Antibody Fv design against the CBM21 domain of protein phosphatase 1 regulatory subunit 3A

The target was the CBM21 domain of rabbit protein phosphatase 1 regulatory subunit 3A. The site spanned strands and loops, including a loop with a phenylalanine next to a glutamate.

Target sequence: QLQVQKAMLESTEYVPGSTSMKGIIRVLNISFEKLVYVRMSLDDWQTHYDILAEYVPNSCDGETDQFSFKISLVPPYQKDGSKVEFCIRYETSVGTFWSNNNGTNYTLV

Starting Fv: VH: QITLKESGPTLVKPTQTLTLTCTFSGFSLTTKFLAVSWIRQPPGKALEWLALIWSSDTINNNPSLKSRLTVTKDTSKNQVVLTMTNMDPVDTATYYCARLDDNKGFDYWGQGTLVTVSS VL: DIQMTQSPSSLSTSVGDRVTITCRASQGIRNFLAWYQQKPGKAPKLLIYEATSLQSGVASRFSGSGSGTDFTFTISSLQPEDVATYFCQQMYSRVITFGQGTKLEIK

Predicted starting complex, target first:
């Protein structure tokens, strides 16, 4: 999947009682500048938000790099019980690549 | 048509903060995958990369100097500013700004400005 | 950090000679390597990018080859205006590094 989509969700962490979810994205090292966005929707893709992920220092293994992101789960969202869907947009000088969960969006429930 | 020019003080005292401005023309730092970078060269020595800022506002720093460096940009003025704290005589060098085109390299350079750090 | 080691450190040769300069990376960098020319008192000039690609406006006597860890820069027939110091540079990692340079002189 990583070789095809050039990026993938590697892990997520949600701490009980936390107002946020954190995630780690792994990307192929195919360019020097790497722009990694999480595109998310709370309303069945009627609207969306893009969150810029940040490079994880010292994460380069030569072939891949890691980026981290954080999604804020504000009280109105928590009260609605809204479904959070997201995908990854990996922008490089050699192309823009989208990563999903095997054809479907990643989901936070 | 593409030009870059460094401006700022040429003499600073030890412990002072250096501020250099790169003013460029012929391109805009709104084009994706372009950056303006600071690179220095001590007299007679190798080039040392300092820091850069991308059109995306992403910043990359030389980790050996990261605590001393700040890079900012003003896209409307076509300027990138380097701030380097706690200057020392070993920081005496010619300071260049250069445009980075992703994966190609530094395709346009300023003429450089010699900064001497001495008491 | 990826260390870039150039060889030789200096070279003196004649007009018309073939010049070869090598650059070795401390780890594989695929083809993310550039070559620069720097004349005394001047800023560097990009000659070769992606190890082998000639920058626009650069004379065809300059060329580059290699991938991975071992790279070669060649001037096929040295001209008087080629007196300069030549640098390799990688940007495979997030930390850009340059070689120490090779000073080229004409005998």
């Amino acid at each position: 999947q990583l070789q095809v989509q050039k990026a993938m969700l590697e892990s997520t962490e949600y701490v009980p009682g936390s107002t946020s979810m954190k995630g780690i994205i792994r990307v192929l090292n195919i360019s020097f500048e790497k722009l990694v966005y999480v595109r998310m929707s709370l309303d069945d893709w009627q609207t969306h938000y893009d969150i810029l992920a940040e490079y994880v220092p010292n994460s380069c293994d030569g072939e891949t790099d890691q980026f981290s992101f954080k999604i804020s789960l504000v009280p109105p969202y928590q009260k609605d019980g809204s479904k959070v869907e997201f995908c990854i947009r990996y922008e490089t000088s050699v192309g823009t690549f989208w990563s999903n969960n095997n054809g479907t969006n990643y989901t936070l429930v | 048509q593409i030009t870059l020019k460094e401006s700022g003080p040429t003499l600073v005292k030890p412990t002072q903060t250096l501020t250099l401005t790169c003013t460029f023309s012929g391109f805009s730092l709104t084009t994706k995958f372009l950056a303006v970078s600071w690179i220095r060269q001590p007299p007679g020595k190798a080039l040392e990369w300092l820091a850069l800022i991308w059109s995306s506002d992403t910043i990359n720093n030389n980790p050996s100097l990261k605590s001393r460096l700040t890079v900012t940009k003003d896209t409307s003025k076509n300027q990138v500013v380097l701030t380097m704290t706690n200057m020392d005589p070993v920081d005496t060098a010619t300071y260049y700004c250069a445009r980075l085109d992703d994966n190609k390299g530094f395709d346009y350079w300023g003429q450089g400005t010699l900064v001497t750090v001495s008491s | 950090d990826i260390q870039m080691t150039q060889s030789p450190s200096s070279l003196s040769t004649s007009v018309g000679d073939r010049v070869t300069i090598t650059c070795r990376a401390s780890q594989g960098i695929r083809n993310f390597l550039a070559w620069y020319q720097q004349k005394p008192g001047k800023a560097p000039k990009l000659l070769i990018y992606e190890a082998t690609s000639l920058q626009s406006g650069v004379a065809s006597r300059f060329s580059g080859s290699g991938s991975g860890t071992d790279f070669t820069f060649t001037i096929s027939s040295l001209q008087p205006e080629d007196v300069a110091t030549y640098f390799c540079q990688q940007m495979y990692s997030r930390v850009i590094t340059f070689g120490q340079g090779t000073k080229l002189e004409i005998k």

All structures and binding outcomes here were computed, and none was measured. Residues are numbered sequentially along each chain, not by an antibody scheme. Each round mutated the working design, meaning the best one so far.

Round 1 paired heavy-chain K32R in CDR-H1 with light-chain R30S in CDR-L1, and was probably a loss for predicted binding. The lysine had formed a salt bridge with target E91, and the light-chain arginine had hydrogen-bonded to the backbone of target N29. The variant could not be placed reliably, and neither mutation could be singled out.

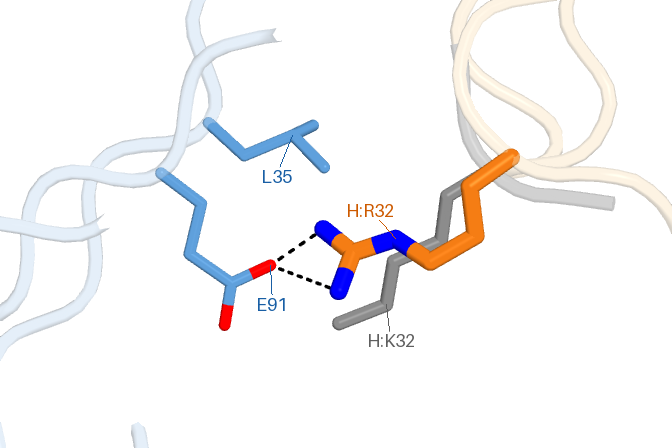
Heavy-chain K32R, with the old side chain in gray, the new one in orange, and target L35 and E91 in blue. Throughout, dashed lines are the polar contacts of just the one model drawn; only those that persist from model to model count as bonds in the text.

In round 2, light-chain R94P in CDR-L3 gave poorer predicted recognition of the target. The arginine had rested against target Y55, though close to the like charge of target K34. No dependable pose emerged with proline, which may have both given up that packing and constrained the loop backbone.

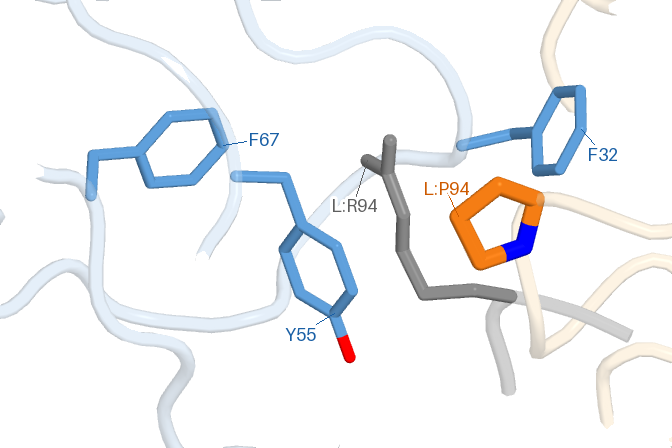
Light-chain R94P with target F32, Y55 and F67.

Round 3 tried heavy-chain D102H in CDR-H3, which lost to the working design on predicted binding. The aspartate had hydrogen-bonded to target S93 and to the backbone of target F32 and E33. The variant's pose was uncertain, but a bulkier, mostly neutral ring presumably could not reproduce the bonds of a compact carboxylate.

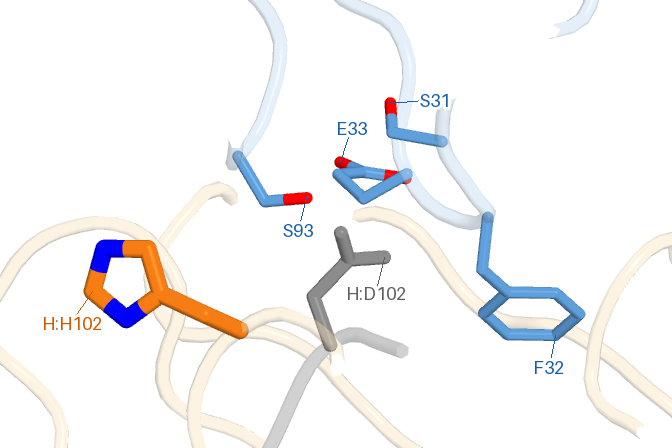
Heavy-chain D102H with target S31, F32, E33 and S93.

Round 4 made light-chain F32S in CDR-L1, and the variant was expected to match the working design as a binder. The ring had only grazed target N29, I30 and S31, and serine made no lasting contact, so there was apparently little to lose. Target E33 traded a hydrogen bond from heavy-chain S56 for a salt bridge with light-chain R94. The starting Fv remained the working design.

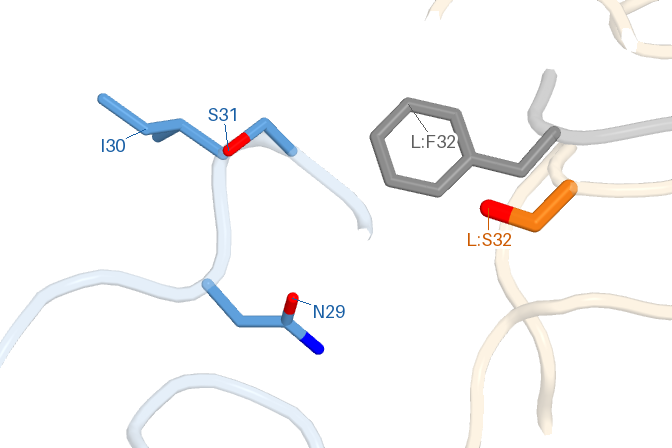
Light-chain F32S with target N29, I30 and S31.

Round 5 introduced heavy-chain T58R in CDR-H2, and modelled binding surpassed that of the working design. Threonine had scarcely reached target E33 and L35, whereas arginine lay against E33 and formed a salt bridge with it. Its length and charge seemingly outweighed the loss of hydrogen bonds from heavy-chain S56 to target E33 and from heavy-chain D102 to the target F32 backbone. T58R was carried forward.

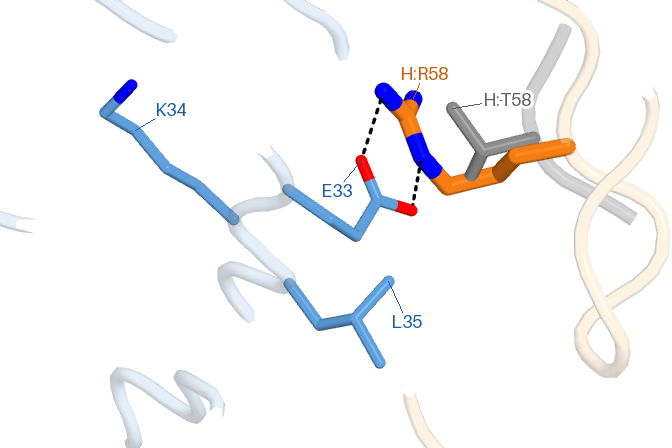
Heavy-chain T58R with target E33, K34 and L35.

In round 6, the sequence containing light-chain R30S was predicted to bind about as tightly as the working design. Serine gave up the hydrogen bond to the target N29 backbone, suggesting that this bond was dispensable. Heavy-chain D102 regained its bond to the target F32 backbone, while heavy-chain N103 lost its own, along with its packing against target S31. The mutation was not kept.

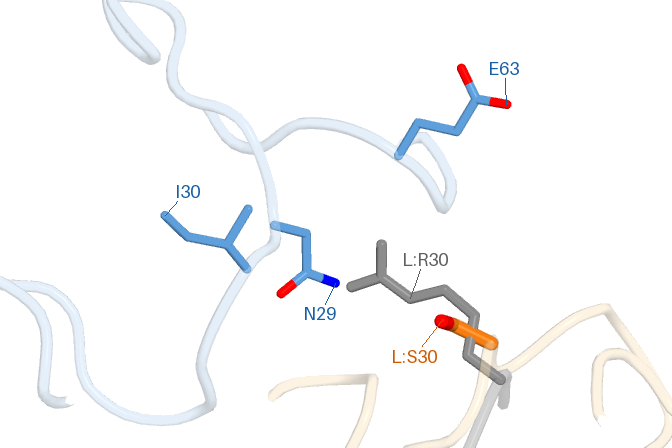
Light-chain R30S with target N29, I30 and E63.

Round 7, heavy-chain K32S, made little difference to predicted binding. The salt bridge with target E91 disappeared, serine found no stable partner, and heavy-chain D102 and N103 changed contacts as in round 6. The bridge probably contributed little, as is common when water competes for the charges. The lysine stayed.

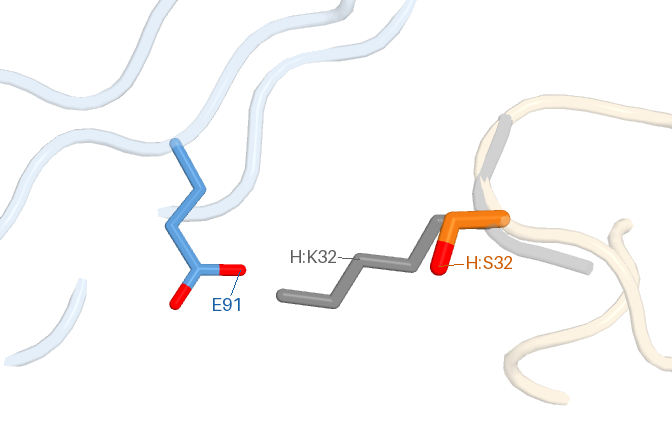
Heavy-chain K32S with target E91.

In round 8, heavy-chain N103M in CDR-H3 left computed recognition intact. Asparagine had touched target S31 and hydrogen-bonded to target S93 and the target F32 backbone, while methionine simply packed against S31 and F32. That packing, with gains elsewhere such as a salt bridge from light-chain R94 to target E33, may have offset the lost bonds. The working design was unchanged.

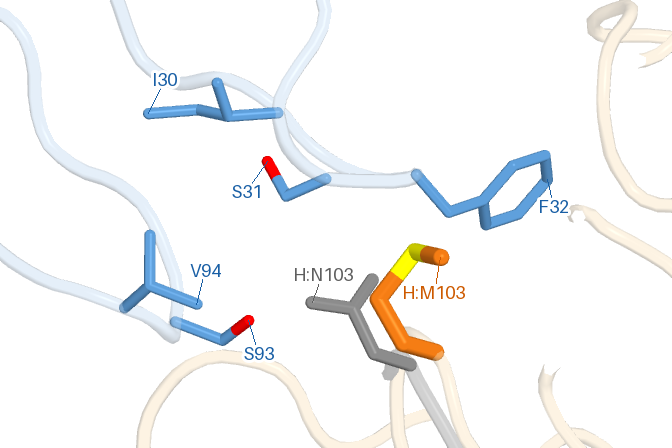
Heavy-chain N103M with target I30, S31, F32, S93 and V94.

Round 9 set light-chain R94V against the working design, and it lost on predicted binding. Valine removed the like charge near target K34, but it no longer reached target Y55 and only brushed target F32. New heavy-chain hydrogen bonds did not make up the difference. Together with the proline result, this suggested that arginine's reach to Y55 was worth more than any repulsion cost, and it was retained.

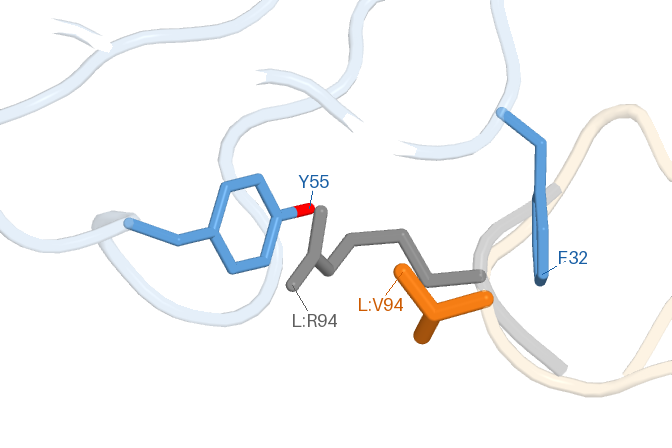
Light-chain R94V with target F32 and Y55.

Round 10 combined light-chain R30S/R94P, and the working design was expected to remain the better binder. The arginines had contacted target N29 and Y55, respectively, and without them no trustworthy pose was found. Since R30S alone had been neutral and R94P alone harmful, the proline was the likelier cause.

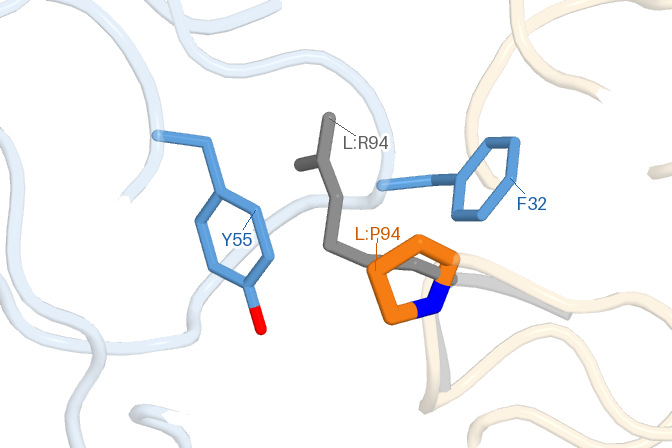
Light-chain R94P with target F32 and Y55.

Round 11 made heavy-chain N60R/L100F, in CDR-H2 and CDR-H3, and predicted binding exceeded that of the working design. Asparagine had hardly met target F32. Arginine packed against it, hydrogen-bonded to its backbone and formed a salt bridge with target E33. Phenylalanine kept leucine's contact with target F32, now with an aromatic surface. Either change could explain the gain, and both were carried forward.

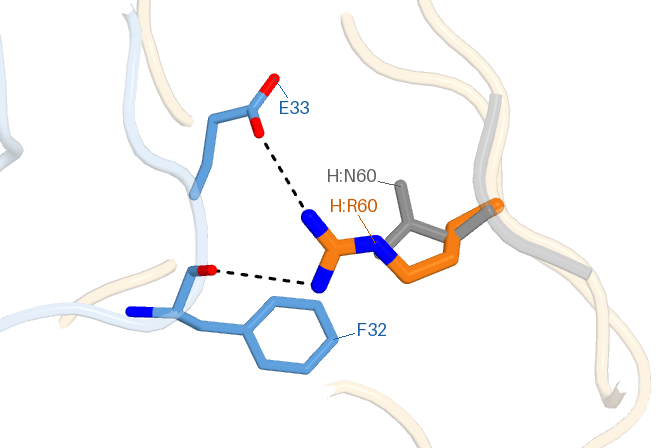
Heavy-chain N60R with target F32 and E33.

In round 12, the sequence containing heavy-chain F33G in CDR-H1 and light-chain R94P was predicted to bind far more loosely. The phenylalanine had covered target E33, L35, E91, T92 and S93, and the arginine had leaned on target Y55. The variant had no reliable pose and was dropped. Removing so broad a contact plausibly added to the proline's cost, but F33G was never tested alone.

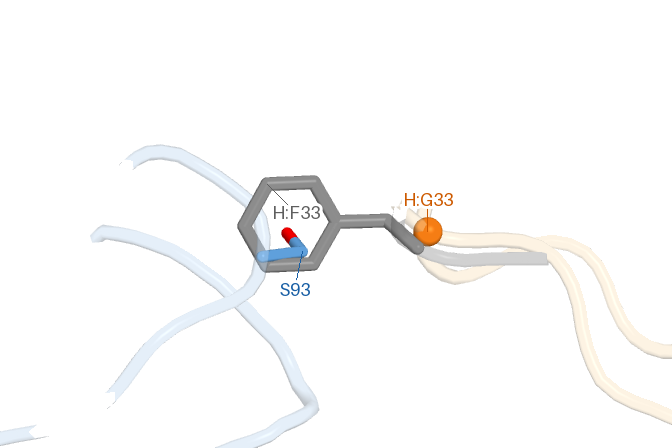
Heavy-chain F33G with target S93, the old binder laid onto the new pose.

Round 13, light-chain M91W in CDR-L3, was a gain for predicted binding. Both side chains packed against target F32, and the only change elsewhere was that heavy-chain R58 stopped packing against target E33 while keeping its salt bridge. The contacts alone did not explain the gain, though a broad, rigid indole may fit a phenyl ring better than flexible methionine does. M91W was carried forward.

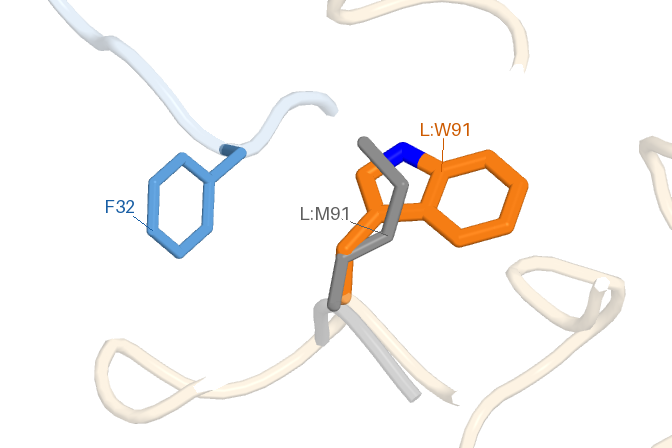
Light-chain M91W with target F32.

Round 14 paired heavy-chain R58I with light-chain Y92R in CDR-L3, and modelled recognition was far poorer. Isoleucine lost the salt bridge with target E33 and only skimmed target L35, while heavy-chain R60 lost its hold on target F32. Light-chain R92 still hydrogen-bonded to target N29 and G62, giving up tyrosine's packing against G62 but adding a salt bridge with target E63. Round 5 made the loss of heavy-chain R58 a plausible cause, though the mutations were not separated. Neither was kept.

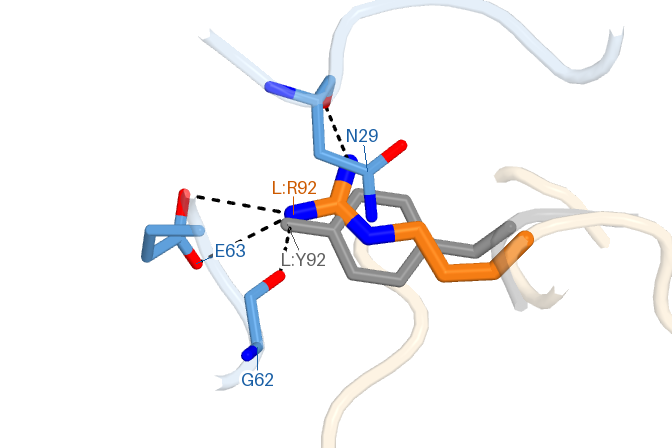
Light-chain Y92R with target N29, G62 and E63.

The best design overall carried heavy-chain T58R/N60R/L100F and light-chain M91W. It was predicted to bind far better than the starting Fv, with a confidently modelled interface.

Final Fv: VH: QITLKESGPTLVKPTQTLTLTCTFSGFSLTTKFLAVSWIRQPPGKALEWLALIWSSDRIRNNPSLKSRLTVTKDTSKNQVVLTMTNMDPVDTATYYCARFDDNKGFDYWGQGTLVTVSS VL: DIQMTQSPSSLSTSVGDRVTITCRASQGIRNFLAWYQQKPGKAPKLLIYEATSLQSGVASRFSGSGSGTDFTFTISSLQPEDVATYFCQQWYSRVITFGQGTKLEIK

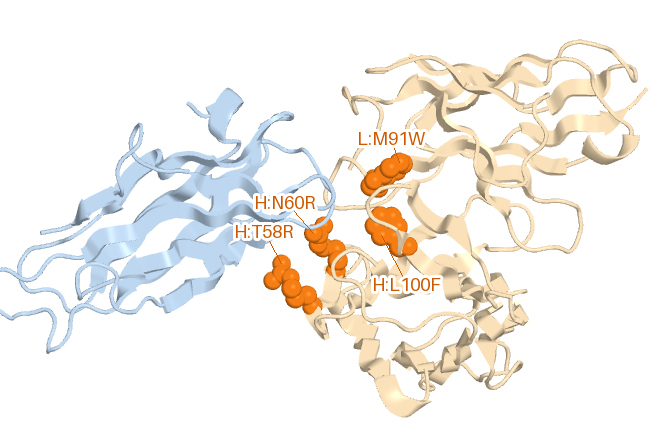
The whole final complex, with the target in pale blue, the binder in pale orange and the side chains that differ from the start as orange spheres.

The predictions favored a binder built around target F32 and E33. Target F32 was best served by large hydrophobic and aromatic neighbors: heavy-chain L52, W54 and F100, and light-chain W91 and I96. Target E33 suited long, positive side chains at heavy-chain 58 and 60, although R60 and F100 were only tested together. The models also preferred aspartate at heavy-chain 102 for its bonds to the target backbone, arginine at light-chain 94 against target Y55, and probably the ring of heavy-chain F33.

Serine was tolerated singly at heavy-chain 32 and light-chain 30 and 32, as was methionine at heavy-chain 103, without predicted benefit. The predictions disfavored histidine at heavy-chain 102, proline or valine at light-chain 94 and, most strongly, the paired mutations that removed heavy-chain F33 or R58.